Biochemist: The target is the glutaredoxin subunit of a class Ib ribonucleoside-diphosphate reductase from Bacillaceae: MTKQSVTIYSHDQSQKSQRLKEQLDVWGVNYKEKNITDNPNYLLELQKQGVFATPAIFIDDTCIEGLQLDRIKHELQI

The starting binder is a nanobody: QVQLQESGGGSVQAGGSLRLSCVASGSIFRILRMDWYRQAPGKQRELVAGITSRGRINYGDFVKGRFTISRDNAKNTVYLQMDSLKPEDTAVYYCAALIKDPDDDGVPYWGHGTQVTVSS

Where do they meet?

Structural biologist: All structures and binding outcomes here are computed predictions, not measurements. Numbering is sequential along each chain, with no antibody scheme. The binder's CDR3 lies against the target's H11 to K16 stretch and T54, while its CDRs and framework together cover a largely helical patch from target I36 to Q47.

Biochemist: With that design as the reference, what does L98->W in CDR3 do?

Structural biologist: The leucine rests against target I36 and T37. Computed binding goes down sharply, and the nanobody has no reliable placement. Presumably the indole is hard to accommodate in these surroundings.

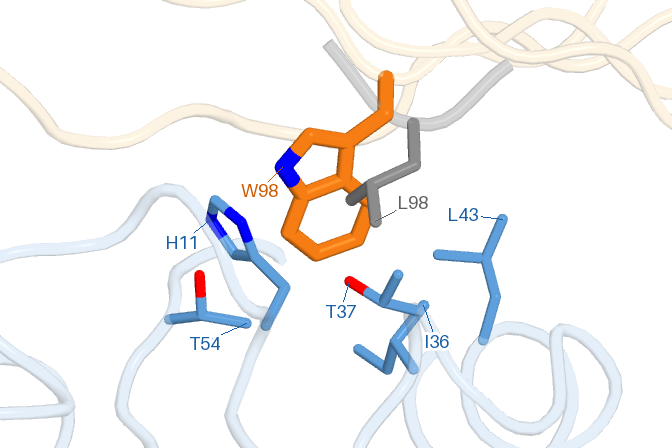
L98->W near target I36, T37 and L43, with the old side chain gray, the new one orange and target residues blue. Each close-up shows one of several predicted models, with close polar atoms joined by dashes; the text follows the consensus of the predictions, so the two can differ.

Biochemist: And P108->N, further along CDR3?

Structural biologist: The proline touches target L43. Predicted binding is about the same, so the reference stays. Asparagine keeps that contact, meets target F52 and hydrogen-bonds to it backbone to backbone. Losses elsewhere, including binder D104's hydrogen bond to target S14, may offset this.

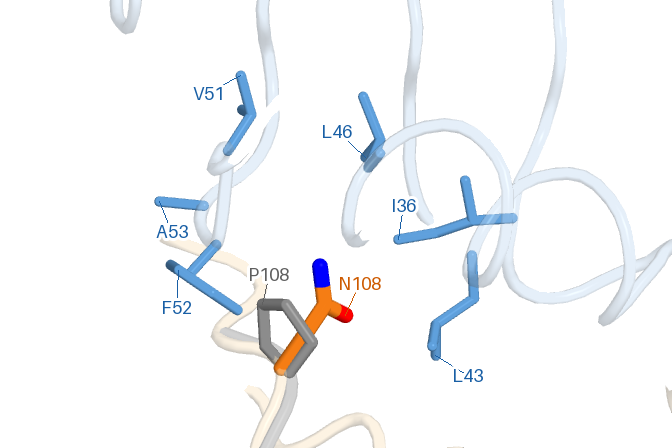
P108->N beside target L43 and F52.

Biochemist: What about L98->S?

Structural biologist: This removes the leucine lying against target I36 and T37. It is predicted to impair binding greatly, leaving the complex uncertain. A small polar serine probably cannot cover that nonpolar surface.

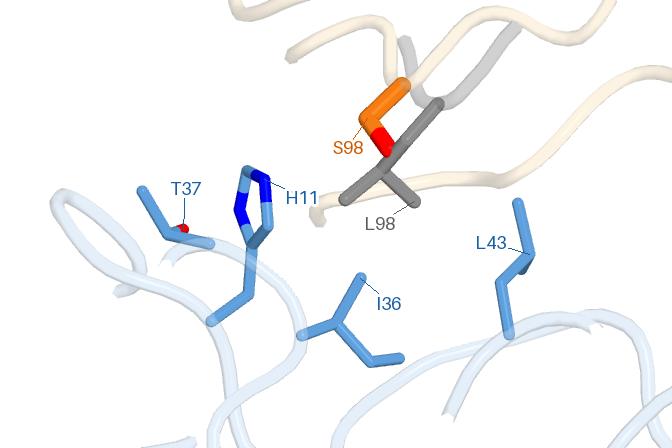
L98->S with target H11, I36, T37 and L43.

Biochemist: The next step is L32->I, in CDR1.

Structural biologist: The leucine contacts target H11. The change is predicted to improve binding and enters the reference. Isoleucine keeps H11 and adds target T37, perhaps because branching nearer the backbone suits the space between them. Binder R33 and L98 also shift their packing from target T37 to I36 and H11, respectively.

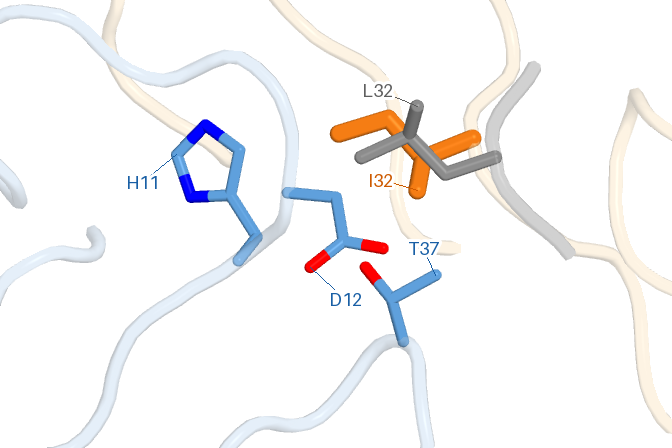
L32->I with target H11, D12 and T37.

Biochemist: How does I32->H/D35->V/K100->N fare?

Structural biologist: Binder I32 touches target H11 and T37, D35 grazes target P40 and L43, and K100 hydrogen-bonds to the backbone of target Q13. The result is a large predicted loss. With no dependable pose and simultaneous changes, the cause cannot be assigned.

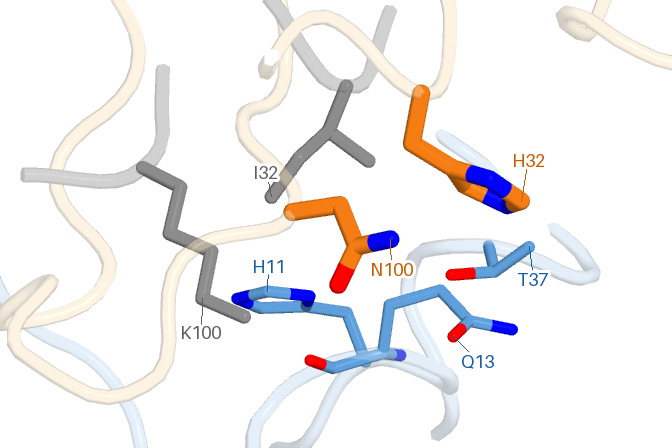
I32->H/K100->N near target H11, Q13 and T37.

Biochemist: And K100->V/D105->S/G106->A, all in CDR3?

Structural biologist: Binder K100 bonds to target Q13, D105 forms a salt bridge with target K16 and touches A53, and G106 hydrogen-bonds through its backbone to target T54. The predicted effect is strongly negative. Valine only brushes target H11, serine hydrogen-bonds to K16, and alanine meets H11 while keeping the backbone pairing with T54. Losing the charge pair and the Q13 bond may matter, but neither is isolated.

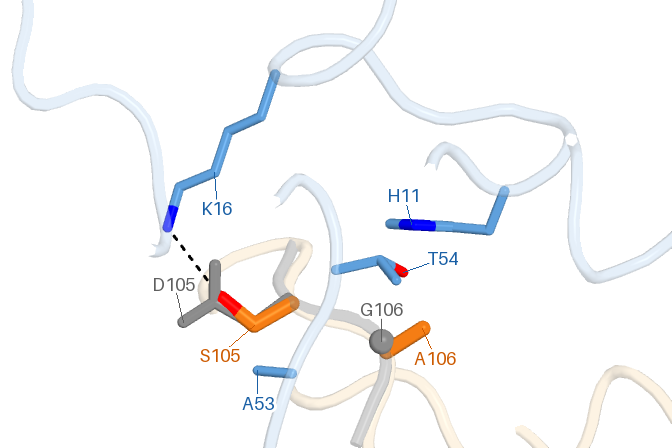
D105->S/G106->A with target H11, K16, A53 and T54.

Biochemist: What happens with R33->I/N58->D/D104->G?

Structural biologist: Binder R33 touches target I36 and P40 and bonds to the T37 backbone. Binder N58 rests on target P40, while D104 lies along target S14 to K16, bonding to backbone there. Computed binding goes down. Isoleucine keeps only I36, aspartate keeps P40, and glycine makes only faint contact. The lost hydrogen bonds are a plausible cause, since aspartate is well suited to capping backbone amides where a helix begins.

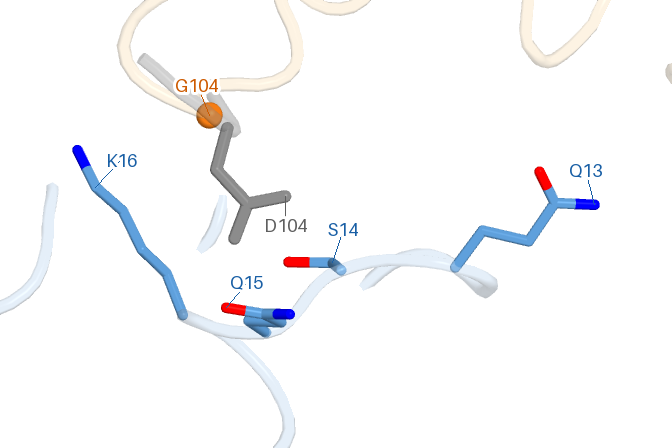
D104->G beside target Q13, S14, Q15 and K16.

Biochemist: What about D35->E alone?

Structural biologist: This CDR1 aspartate only skims target P40 and L43. Lengthening it is predicted to weaken binding severely, and no trustworthy complex emerges. Keeping the charge is apparently not enough.

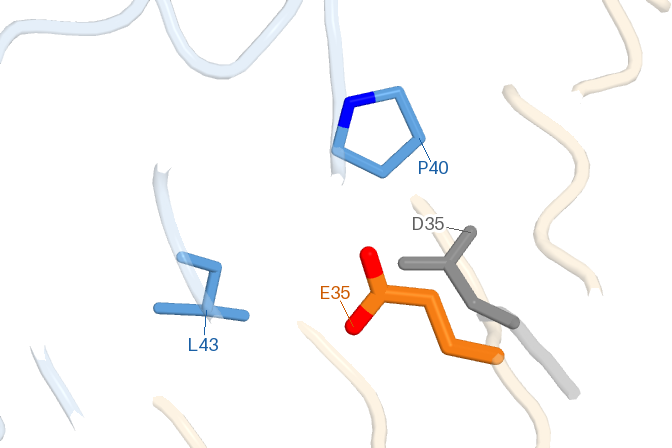
D35->E near target P40 and L43.

Biochemist: And N58->Y, in CDR2?

Structural biologist: The asparagine sits against target P40. There is a large predicted loss, although tyrosine touches target D38 and P40 and hydrogen-bonds to the T37 and D38 backbones. Binder R56 and L98 lose some packing, but the contacts do not really explain the drop.

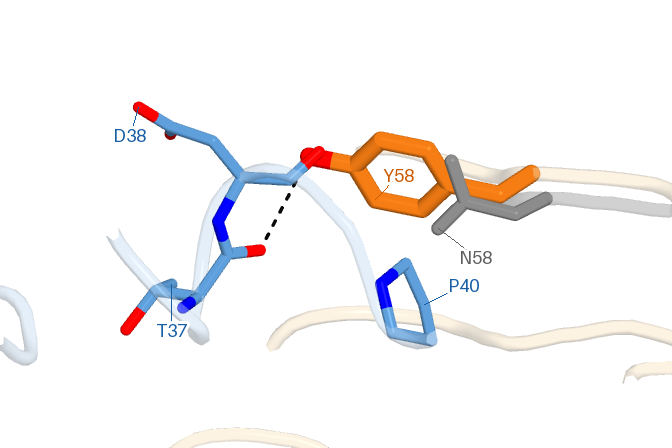
N58->Y with target T37, D38 and P40.

Biochemist: What does L98->S do now that the reference carries I32?

Structural biologist: Here the leucine touches target H11 and I36. Computed binding again falls steeply, without a settled pose. The need for a hydrophobic side chain seems to persist.

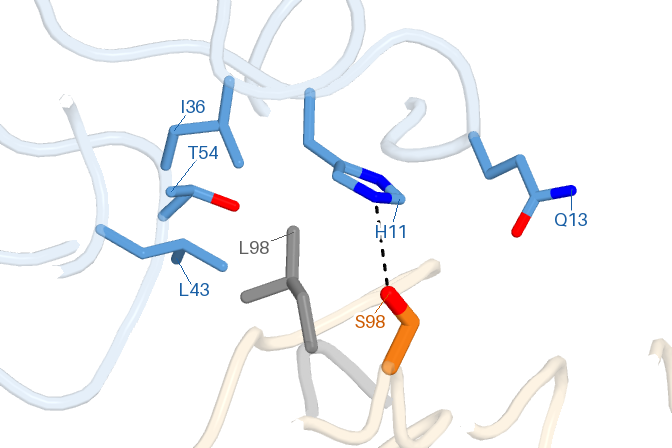
L98->S among target H11, I36, L43 and T54.

Biochemist: Then P108->Y?

Structural biologist: In this reference the proline contacts target L43 and F52. The change is predicted to impair binding greatly. Tyrosine keeps L43 and pairs with the F52 backbone, but binder R33, N58 and L98 all lose contacts. Since asparagine was tolerated earlier, the larger ring may be nudging the interface out of place.

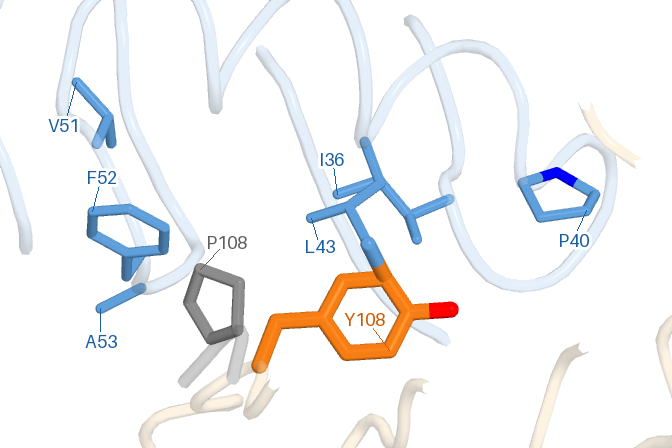
P108->Y near target I36, L43 and F52.

Biochemist: How about G106->D?

Structural biologist: The glycine's backbone hydrogen-bonds to target T54. The predicted effect is strongly negative, with no credible placement. Where backbones approach so closely, a carboxylate may lack both room and water.

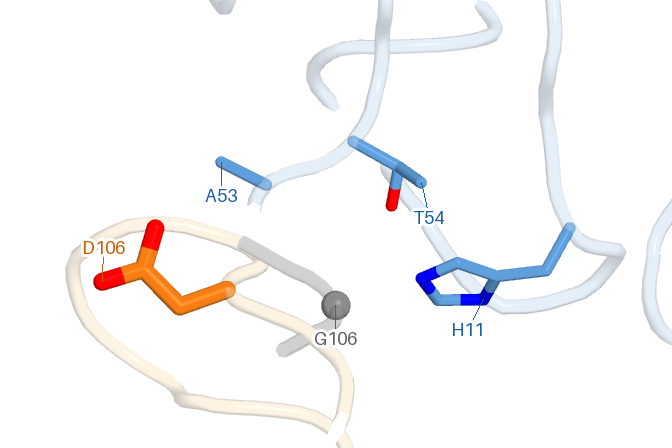
G106->D beside target H11, A53 and T54.

Biochemist: What comes of T52->L/N58->Q/L98->S?

Structural biologist: Binder T52 lightly touches target T37, N58 meets target P40, and L98 meets target H11 and I36. Computed binding drops heavily and the pose is unresolved. L98->S does this alone, so we learn little about the other changes.

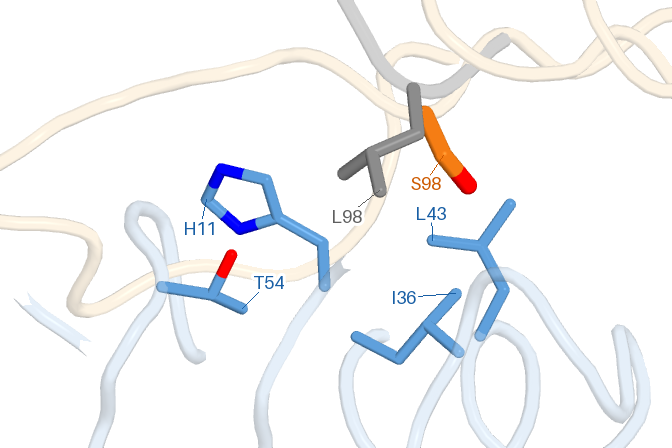
L98->S, with the variant laid onto the earlier design's pose, near target H11, I36, L43 and T54.

Biochemist: And G106->H?

Structural biologist: This again replaces the glycine bonded to target T54, and is predicted to weaken binding markedly. Histidine keeps those bonds and reaches target H11 and S14, but binder R33 and L98 both lose target I36. Making room for the ring probably disturbs the neighboring packing.

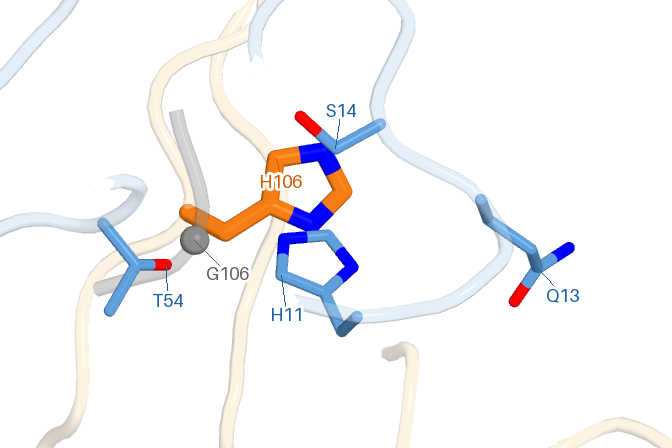
G106->H with target H11, Q13, S14 and T54.

Biochemist: What does N58->W give?

Structural biologist: The asparagine leans on target P40. The change brings a large predicted loss, and tryptophan finds no lasting contact with the target. Taken with tyrosine, this suggests that large aromatics fit poorly here.

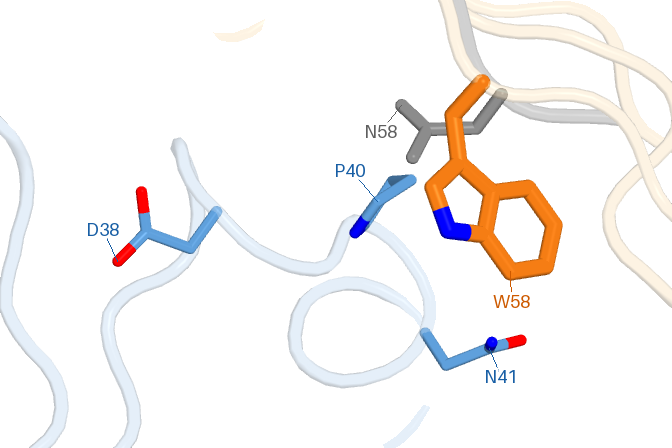
N58->W near target D38, P40 and N41.

Biochemist: And D35->A?

Structural biologist: The aspartate has only glancing contact with target P40 and L43. Computed binding goes far down, with no reliable pose, as for glutamate. Such faint contacts do not explain this sensitivity; the aspartate may help shape the nanobody's own binding surface.

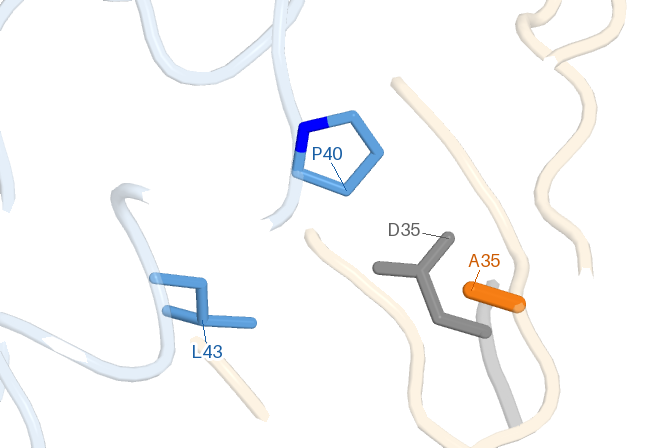
D35->A beside target P40 and L43.

Biochemist: How does T52->N in CDR2 fare?

Structural biologist: The threonine hardly reaches target T37. The change is predicted to strengthen binding and joins I32 in the reference. Asparagine lies against T37 and hydrogen-bonds to its backbone, probably because the amide reaches further than the hydroxyl. Binder R54 also gains a salt bridge to target D12, while binder R56 loses its bridge to target D38.

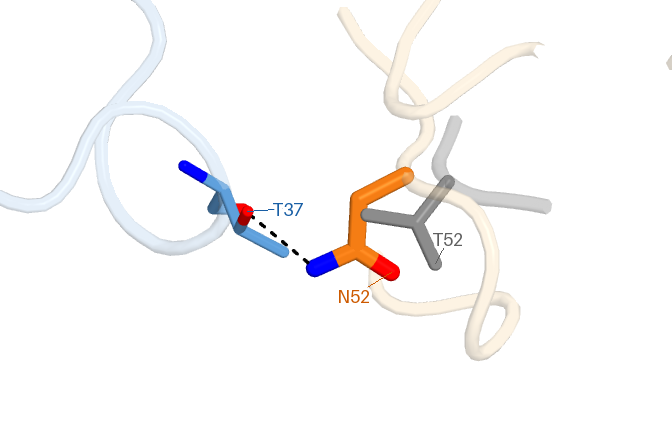
T52->N next to target T37.

Biochemist: What about L98->W/G106->A/P108->A?

Structural biologist: Binder L98 now touches target H11, I36 and L43, G106 bonds to target T54, and P108 rests on target F52. This is a predicted gain, and all three changes are carried forward. Tryptophan spans target I36, L43, L46, F52, A53 and T54, a largely hydrophobic patch. Binder A106 touches target H11 and keeps the T54 backbone pairing. Binder A108, which has the amide hydrogen that proline lacks, pairs with the backbone of target F52.

Tryptophan alone was a large predicted loss in the starting design, so context seems decisive. The alanines may let the loop seat the ring, but binder I32 and N52 are also new since then, and no single change can take the credit.

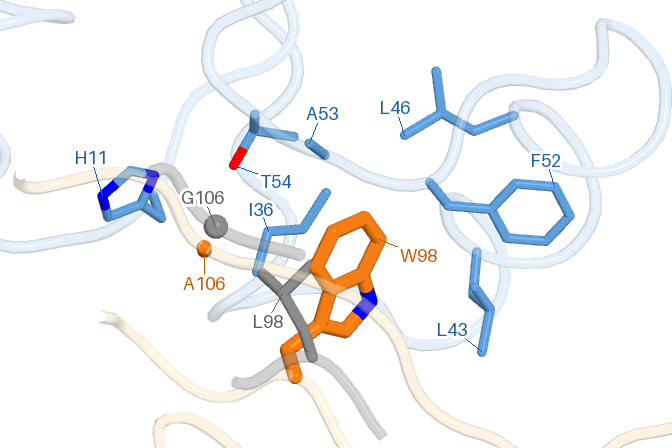
L98->W/G106->A among target H11, I36, L43, L46, F52 and T54.

Biochemist: And R54->Q/A96->L/D105->E?

Structural biologist: Binder R54 forms salt bridges with target D12 and D38, A96 just brushes target L43, and D105 pairs with target K16. The predicted effect is strongly negative, with no clear placement. Lost charge pairing or crowding by leucine could contribute, but this step cannot separate the changes.

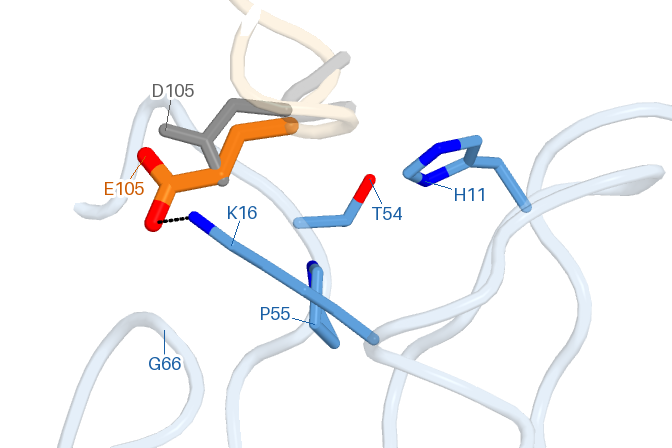
D105->E near target H11, K16, T54 and P55.

Biochemist: Which design is best overall?

Structural biologist: The one carrying L32->I/T52->N/L98->W/G106->A/P108->A, which has a confidently modelled interface and is predicted to bind far better than the start. Its sequence is: QVQLQESGGGSVQAGGSLRLSCVASGSIFRIIRMDWYRQAPGKQRELVAGINSRGRINYGDFVKGRFTISRDNAKNTVYLQMDSLKPEDTAVYYCAAWIKDPDDDAVAYWGHGTQVTVSS

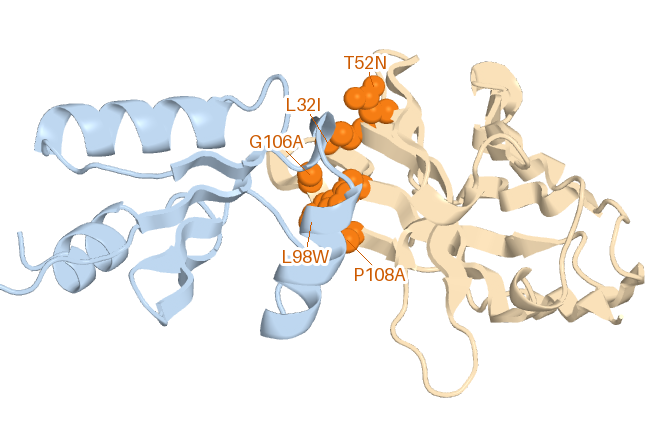
The final complex, with the target pale blue, the binder pale orange and side chains that differ from the start as orange spheres.

Biochemist: So what does this target want from a binder?

Structural biologist: The predictions favor a hydrophobic residue at binder position 98, facing target I36 and L43: leucine, or tryptophan in the company of A106, A108, I32 and N52. Around target T37 they favor isoleucine at 32 and a hydrogen-bonding asparagine at 52. Small residues at 106 and 108 suit the backbone pairing with target T54 and F52.

The favored design also keeps binder R33, K100 and D104 bonded to target backbone, R54 facing target D12 and D38, and D105 facing target K16, though these were only changed in groups. Framework Y37, L47 and W110 cover the target's P40 to Q47 helix and were never varied.

The predictions disfavor serine at binder position 98, large aromatics at 58, aspartate or histidine at 106, tyrosine at 108, and every tried replacement of D35. Added contacts at one position appear to help only when the rest of the interface can accommodate them.